# Reworking a Helical Minibinder for a DUF411 Domain Protein

The target is a DUF411 domain-containing protein from Synechococcales, and the binder is a small helical protein. All structures here are computer models, and every binding outcome is a computed estimate drawn from the modelled interface; nothing has been measured.

Target sequence: MTAYRTASCGCCKGWLDHLRANGFSVKDHVVADLEAVKSSLNVPGDLASCHTAKVAGFVIEGHVPAEAIDQLLRQRPAVVGIAVPGMPLGSPGMESSLRSESYTVYSFGRDGSRRTFLQIEA

Starting binder sequence: GRRFTEEEIAEIFEEYAELNPDESPSELRMMKNVFANLTDEETEDVLKRNPFDPSFKKIVRRYLRRR

The two are predicted to dock like this:
Amino acid sequence: MTAYRTASCGCCKGWLDHLRANGFSVKDHVVADLEAVKSSLNVPGDLASCHTAKVAGFVIEGHVPAEAIDQLLRQRPAVVGIAVPGMPLGSPGMESSLRSESYTVYSFGRDGSRRTFLQIEA
Amino acid sequence: GRRFTEEEIAEIFEEYAELNPDESPSELRMMKNVFANLTDEETEDVLKRNPFDPSFKKIVRRYLRRR
Repeated sequence: MTAYRTASCGCCKGWLDHLRANGFSVKDHVVADLEAVKSSLNVPGDLASCHTAKVAGFVIEGHVPAEAIDQLLRQRPAVVGIAVPGMPLGSPGMESSLRSESYTVYSFGRDGSRRTFLQIEA
Repeated sequence: GRRFTEEEIAEIFEEYAELNPDESPSELRMMKNVFANLTDEETEDVLKRNPFDPSFKKIVRRYLRRR
């Protein structure tokens, strides 16, 4: 898996640690123009987050839990990738002992259309 | 619980951006929205439990102590 981020991404390390703890080998690439990377990978603007990754030909956008990536790799649907918009409280890299939010992992296609891929319940 | 005001969020992220000029504007906007919706207690808990950039934690904790 290759992850792309800015040098000063304040929130990226927690997500990378979560993936490594769940058996992923992650190459961490600091890039000067993360927006250009997201555009070249067909990440829709309304799903864009603080980091972007690639695994097995799929795009992983934002604080996506390892469970969702495992499901993606098992099912191998005809999508560009999966995304979590924002940084939901309780998602990987936003762990909390006080409150967790429910959130949706979306899949997205080449035209930027999104669909529910996995619902994460608090 | 108390949350950061709009002015406090603007000041925190302006200071962070000055220290980190390579940071993406869209990522900063996303982080602003996230931390604007946390209480002080939730903010401290999240900073304690997750490996955020040390300069970000230092700035945010300074603002938590000012109140």

## How the starting design sits

The binder's second helix lies along the target's M87 and the loop around C50. M30 packs there, V34 touches M87, and S26 hydrogen-bonds to the target's E35. Nearby, E23 bonds to T6 and S8.

The third helix faces the target's segment from S96 to R99. D45 hydrogen-bonds to S96 and S97, R49 also reaches S97, and E42 forms a salt bridge with R99. In the loop that follows, N50 bonds to the backbone of M94 and E95, P51 rests on K13 and G14, and F52 fills a nonpolar spot among C11, M87 and M94.

## V34L and R49S

The first mutant changes two helical positions. V34 packs on the target's M87, while R49 packs on S96 and S97 and hydrogen-bonds to S97.

The mutant is predicted to bind far more weakly, so the starting design remains the baseline. L34 gains contact with M94, but S49 keeps only faint contact with E95 and S97. Serine's short side chain probably cannot replace arginine's reach, though the pairing leaves V34L's share unknown.

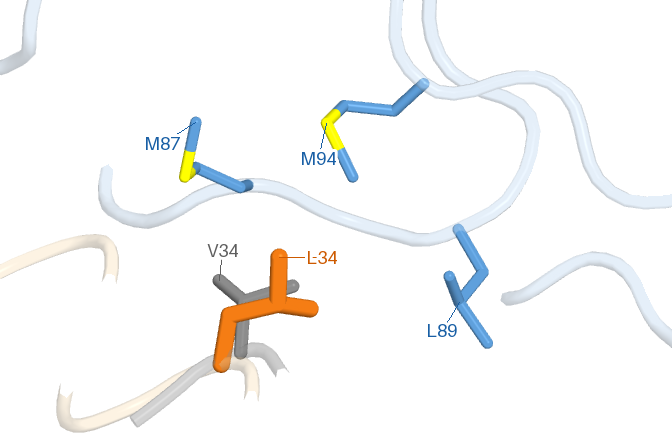
V34L beside the target's M87, L89 and M94, with the old side chain in gray, the new one in orange and target residues in blue. Only one of the repeated predictions is pictured each time, with dashes for its possible hydrogen bonds; some don't hold up in repeat predictions, and the text doesn't count them.

## S26K and D45T

S26, at the start of helix 2, hydrogen-bonds to the target's E35. D45, in helix 3, hydrogen-bonds to S96 and S97 and packs on L98.

Predicted affinity falls, and the baseline stands. K26 now lies against A48 without a modelled salt bridge to E35, and T45 keeps L98 but loses the hydrogen bonds. Losing aspartate's charged, hydrogen-bonding group is a likely part of the cost, but the two mutations were not separated.

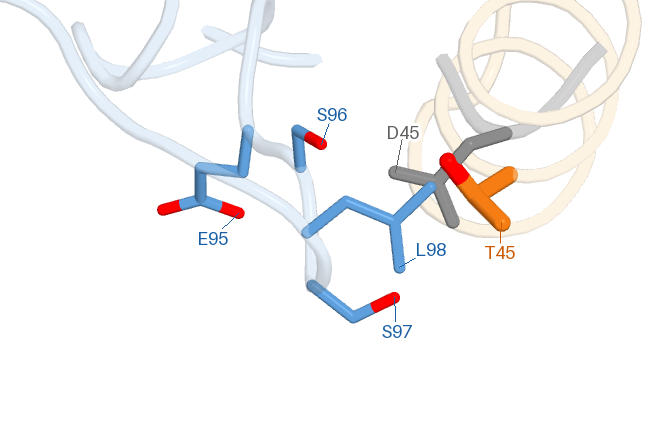
D45T beside the target's E95, S96, S97 and L98.

## S26M and N37R

Here S26 changes again, together with N37 near the end of helix 2. S26 still bonds to E35; N37 makes only marginal contact with R99.

This mutant is predicted to bind more tightly and becomes the baseline. M26 gives up the hydrogen bond and packs on K38, A48 and S49, while R37 forms a salt bridge with the target's E101. Added nonpolar surface and a new pairing of opposite charges both plausibly help, and their shares cannot be divided.

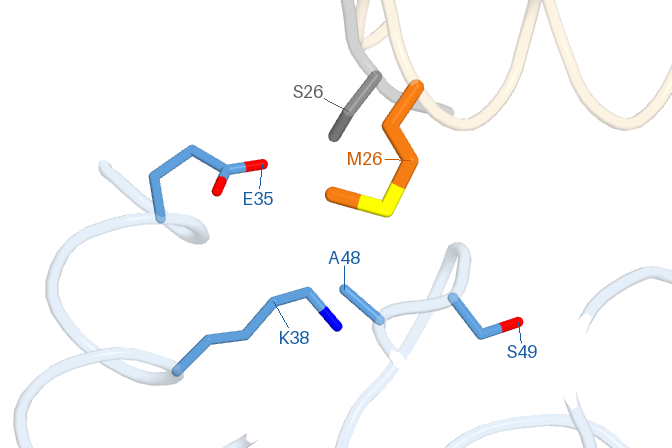
S26M beside the target's E35, K38, A48 and S49.

## M31H and P51H

M31, in helix 2, packs on the target's M87. P51, in the loop after helix 3, packs on K13 and G14.

Predicted affinity is about unchanged, so the baseline stays. H31 still touches M87, and H51 exchanges G14 for G10 while holding K13. Some hydrogen bonds around S8 disappear, and the binder's R3 comes near R99, which has the same charge. The broadly preserved packing may explain the level result.

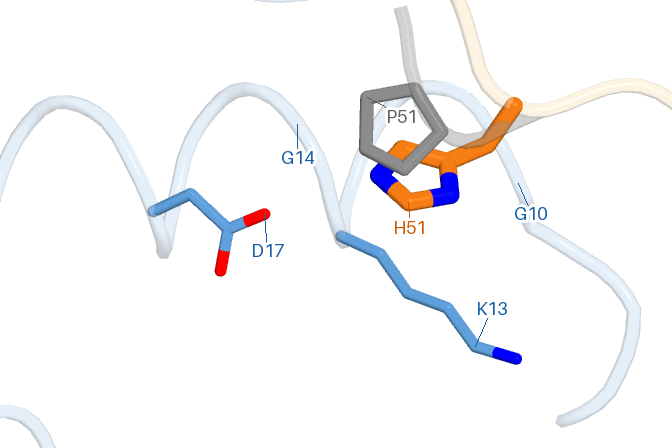
P51H beside the target's G10, K13, G14 and D17.

## V34A and P51H

P51H returns with a different partner. P51 rests on K13 and G14 as before, while V34 now touches both M87 and M94.

Again the prediction barely moves, and the baseline is kept. A34 retains M87 but loses M94. H51 keeps K13 and gains a hydrogen bond to D17. That polar contact might offset the lost nonpolar surface, but the model cannot show whether the two effects truly cancel.

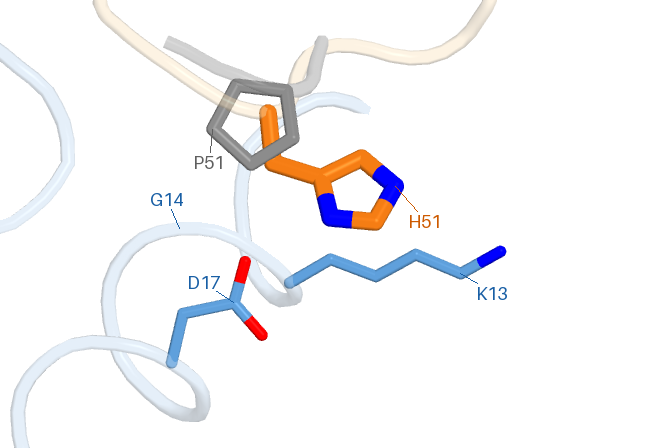
P51H beside the target's K13, G14 and D17.

## M26Y and N50I

M26 packs on K38, A48 and S49. In the loop after helix 3, N50 packs on G93, M94 and E95, and its side chain hydrogen-bonds to the backbone of M94 and E95.

The mutant is predicted to bind more weakly, leaving the baseline in place. Y26 reaches E35 but loses S49; I50 packs on C11 and M94 without any of the old hydrogen bonds. Isoleucine has no polar side-chain group with which to restore them, a probable cost, although Y26 may contribute too.

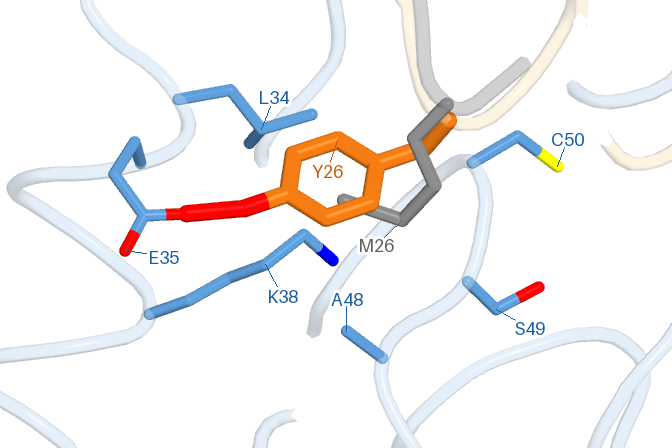
M26Y beside the target's L34, E35, K38, A48, S49 and C50.

## M26F and E27S

This mutant alters neighbors on helix 2. M26 packs on K38, A48 and S49. E27 packs on C9, C11 and C50, and its side chain hydrogen-bonds to the backbone of G10 and C11.

Predicted affinity rises, and the mutant becomes the baseline. F26 keeps the old contacts and adds L34 and E35, while S27 retains only C50. Elsewhere, Y16 bonds to the backbone of G10, and D22 gains a backbone hydrogen bond to T6 and packs on A7. The larger aromatic side chain likely buries more nonpolar surface; why giving up E27's contacts is tolerated remains unclear.

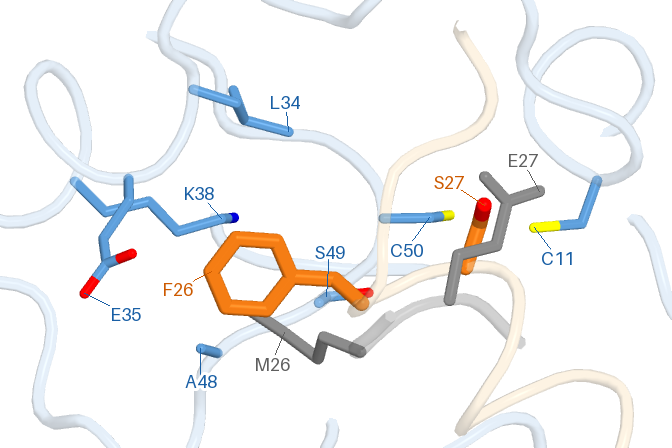
M26F and E27S beside the target's C11, L34, E35, K38, A48, S49 and C50.

## N20A and M31H

N20, in the loop after helix 1, only grazes S8. M31 now packs on G10 and C11.

The mutant is predicted to bind more weakly, and the baseline holds. A20 still grazes S8, while H31 trades G10 for M87. The contacts of Y16 with G10 and of D22 with T6 and A7 are lost, though E23 gains a hydrogen bond to S8. Histidine's greater polarity may suit this spot less well than methionine, but the pair does not isolate it.

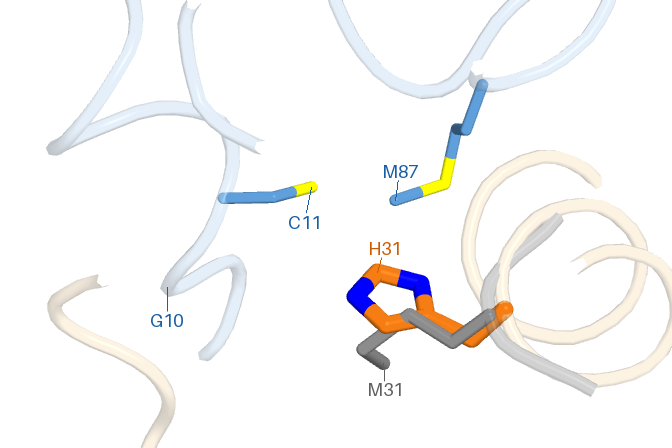
M31H beside the target's G10, C11 and M87.

## F26M and S27Q

F26 packs on L34, E35, K38, A48 and S49; its neighbor S27 packs on C50.

Predicted affinity drops, so the baseline is unchanged. M26 touches only A48 here. Q27 hydrogen-bonds to T6 and packs on C9 and C50, yet the Y16 bond to G10 and the D22 contacts vanish. Reduced nonpolar coverage by M26 is a reasonable explanation, with Q27 as a possible second cause.

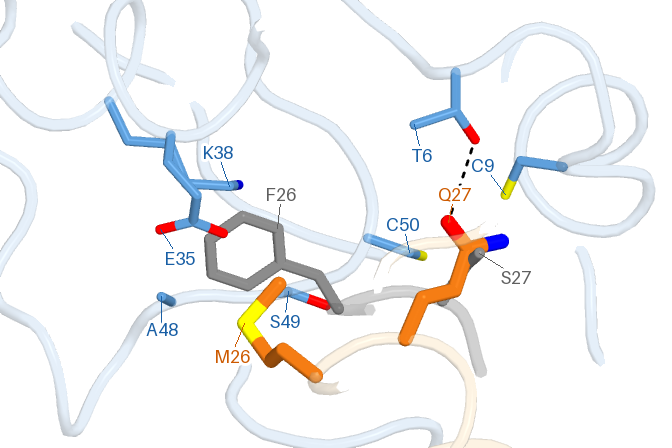
F26M and S27Q beside the target's T6, C9, E35, K38, A48, S49 and C50.

## S27Q and P51H

Both mutations have appeared before, but not together. S27 packs on C50, and P51 on K13 and G14.

This combination is predicted to bind far more weakly, and the baseline remains. Q27 moves from C50 to C9. H51 touches G10 and K13, bonds to D17, and makes a backbone-to-backbone hydrogen bond with C11. Those gains would not by themselves suggest so large a fall, and the contacts do not settle its cause. The D22 contacts and the Y16 bond to G10 are again missing.

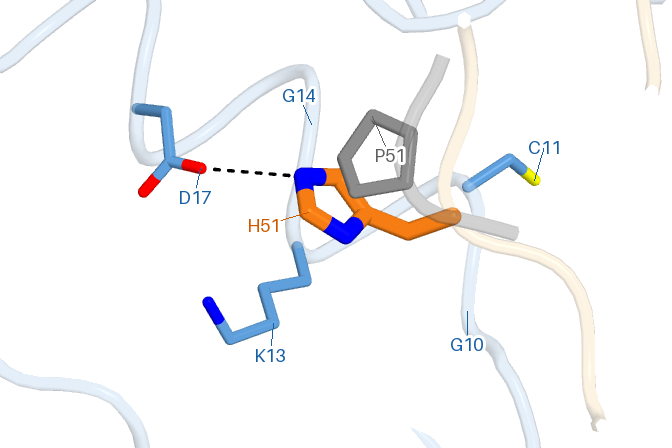
P51H beside the target's G10, C11, K13, G14 and D17.

## N20A and M30I

N20 makes its marginal contact with S8. M30, at the center of helix 2, packs on S49, C50, G86 and M87.

The prediction is about level with the baseline, which is retained. A20 behaves much as N20 did, and I30 keeps everything except C50. The Y16 bond to G10 and the E23 bond to the backbone of C9 disappear. Since isoleucine is also sizeable and nonpolar, it may preserve most of the packing.

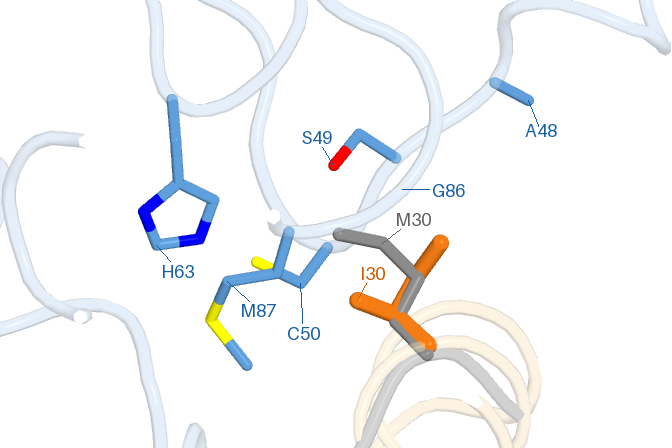
M30I beside the target's A48, S49, C50, H63, G86 and M87.

## E23M and S27Q

E23 lies in the loop before helix 2, where it packs on S8 and C9 and its side chain hydrogen-bonds to the backbone of C9 and G10. S27 packs on C50.

The mutant is predicted to bind more weakly; the baseline does not change. M23 keeps only S8, while Q27 packs on C9 and C50. Methionine cannot replace glutamate's hydrogen bonds, which probably matters, but S27Q is present as well.

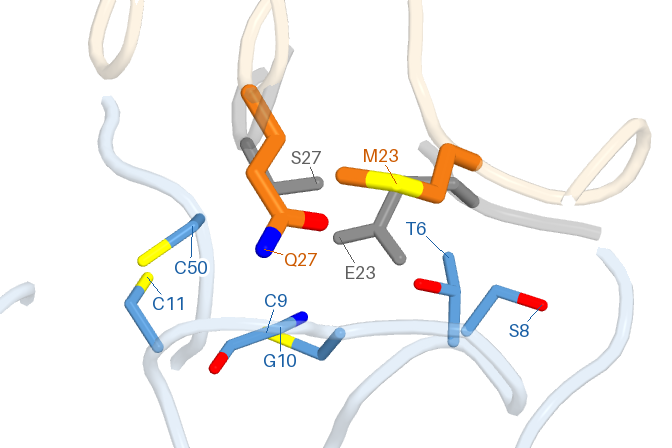
S27Q and E23M beside the target's T6, S8, C9, G10, C11 and C50.

## D22V and S27Q

D22, next to E23, forms a backbone hydrogen bond to T6 and packs on A7. S27 again packs on C50.

Predicted affinity falls sharply, and the baseline is kept. V22 has no lasting contact with the target. Q27 bonds to T6 and to the backbone of S8 and packs on C9 and C50, so added contacts at 27 do not rescue the mutant. Replacing a charged residue with a nonpolar one may disturb this loop, although the shares remain mixed.

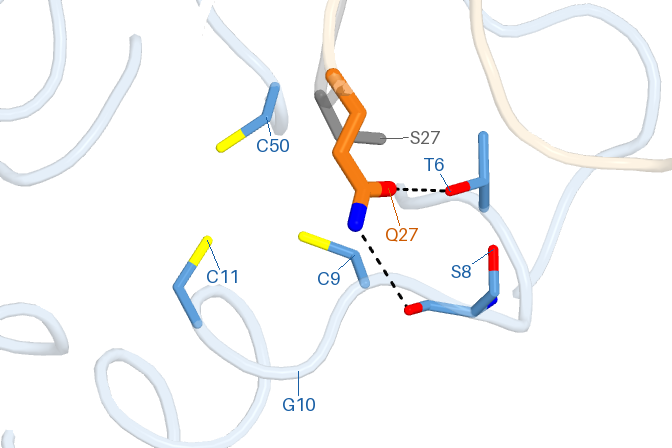
S27Q beside the target's T6, S8, C9, G10, C11 and C50.

## M30T and E42Y

M30 packs on S49, C50, G86 and M87. E42, in helix 3, packs on L98 and forms a salt bridge with R99.

The mutant is predicted to bind far more weakly, so the baseline stays. Its binding position is not modelled reliably, and no new contacts can be read. Threonine is smaller and more polar than methionine, and tyrosine lacks glutamate's negative charge; either loss could contribute.

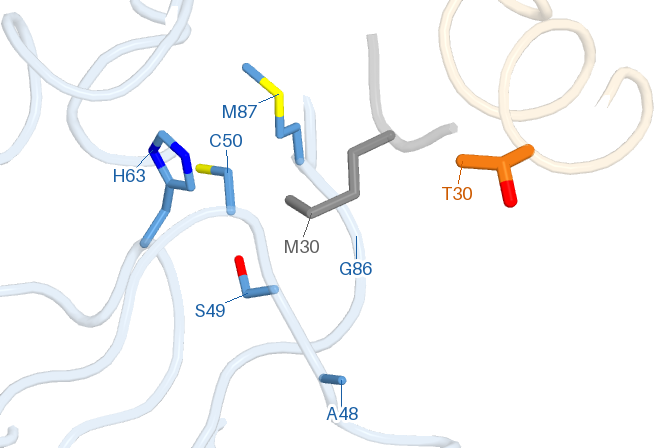
M30T, laid onto the earlier design's pose, beside the target's A48, S49, C50, H63, G86 and M87.

## R29A and F52A

R29, in helix 2, makes slight contact with A48. F52, in the loop after helix 3, packs on C11, M87 and M94.

Predicted affinity drops steeply, and the baseline survives. A29 has no steady contact, and A52 only brushes G10. Losing the large aromatic side chain is the likelier main cause, since R29 had little contact to lose, but no mutant tests F52A alone.

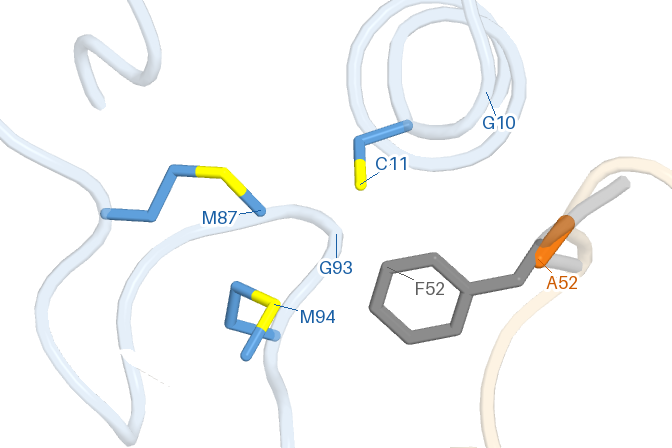
F52A beside the target's G10, C11, M87, G93 and M94.

## M30I and F52Y

M30 and F52 have the same contacts as before: S49, C50, G86 and M87 for M30; C11, M87 and M94 for F52.

The mutant is predicted to bind more weakly and is not carried forward. I30 again loses only C50. Y52 packs on G10 and C11 and hydrogen-bonds to the backbone of G93, but leaves M87 and M94. Tyrosine's added polar group may fit this nonpolar spot less well, an inference that the accompanying M30I keeps tentative.

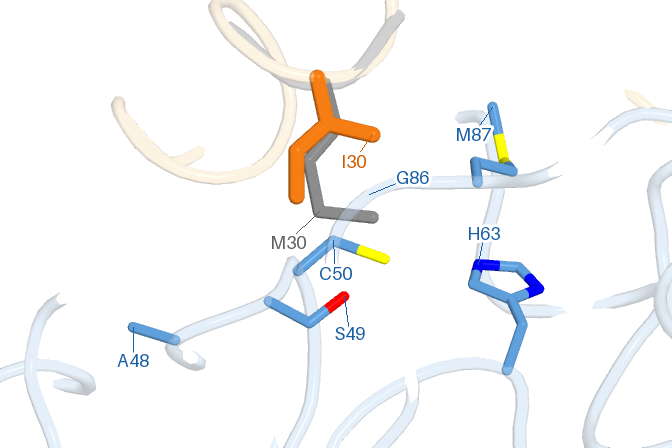
M30I beside the target's A48, S49, C50, H63, G86 and M87.

## The final design

The best design overall is the M26F and E27S mutant, which also carries N37R. Relative to the start, its mutations are S26F, E27S and N37R. It is predicted to bind far more tightly than the starting design, through a confidently modelled interface.

Final binder sequence: GRRFTEEEIAEIFEEYAELNPDESPFSLRMMKNVFARLTDEETEDVLKRNPFDPSFKKIVRRYLRRR

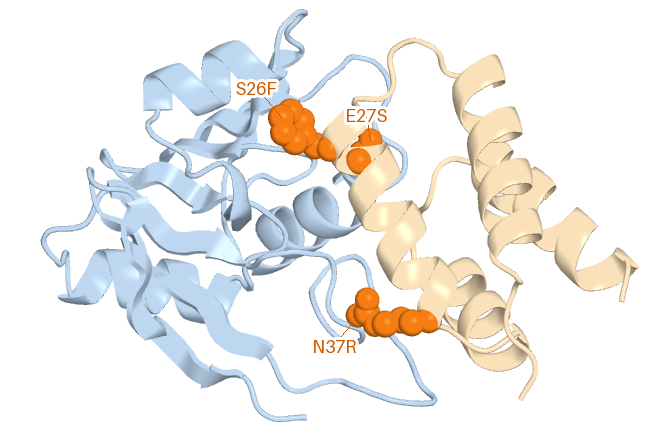
The whole final complex, with the target in pale blue, the binder in pale orange and the side chains that differ from the start as orange spheres.

## What this target wants from a binder

The predictions favor a broad nonpolar side chain at position 26, over the target's L34, K38 and A48. Methionine and then phenylalanine accompany the gains, while lysine and tyrosine appear in weaker mutants. Aromaticity alone is therefore not enough, though every comparison includes a second mutation.

Positions 30 and 52 also call for substantial nonpolar side chains. Isoleucine at 30 looks tolerable beside N20A; threonine there, and alanine or tyrosine at 52, occur only in weaker mutants. At 34, alanine appears acceptable with P51H, whereas the poor result for leucine is tied to R49S.

Around the target's S96 to R99, the predictions favor keeping D45, E42 and R49, whose polar or charged groups match that segment. N50 is worth keeping for its bonds to the backbone of M94 and E95, and R37 for its salt bridge with E101.

Near T6 to G10, keeping D22 and E23 is the safer choice. Serine at 27 belongs to the best design, while glutamine there accompanies weaker predictions with every partner tried. P51H is neutral in some settings but not with S27Q, and M31H is neutral in one setting but not beside N20A in the later baseline. Such mutations need rechecking whenever their surroundings change.

The main things to avoid are shrinking the nonpolar contacts at 30 and 52, removing matched charges, and counting new hydrogen bonds as proof of improvement. Because mutations were tested in pairs, these remain predicted preferences rather than isolated effects.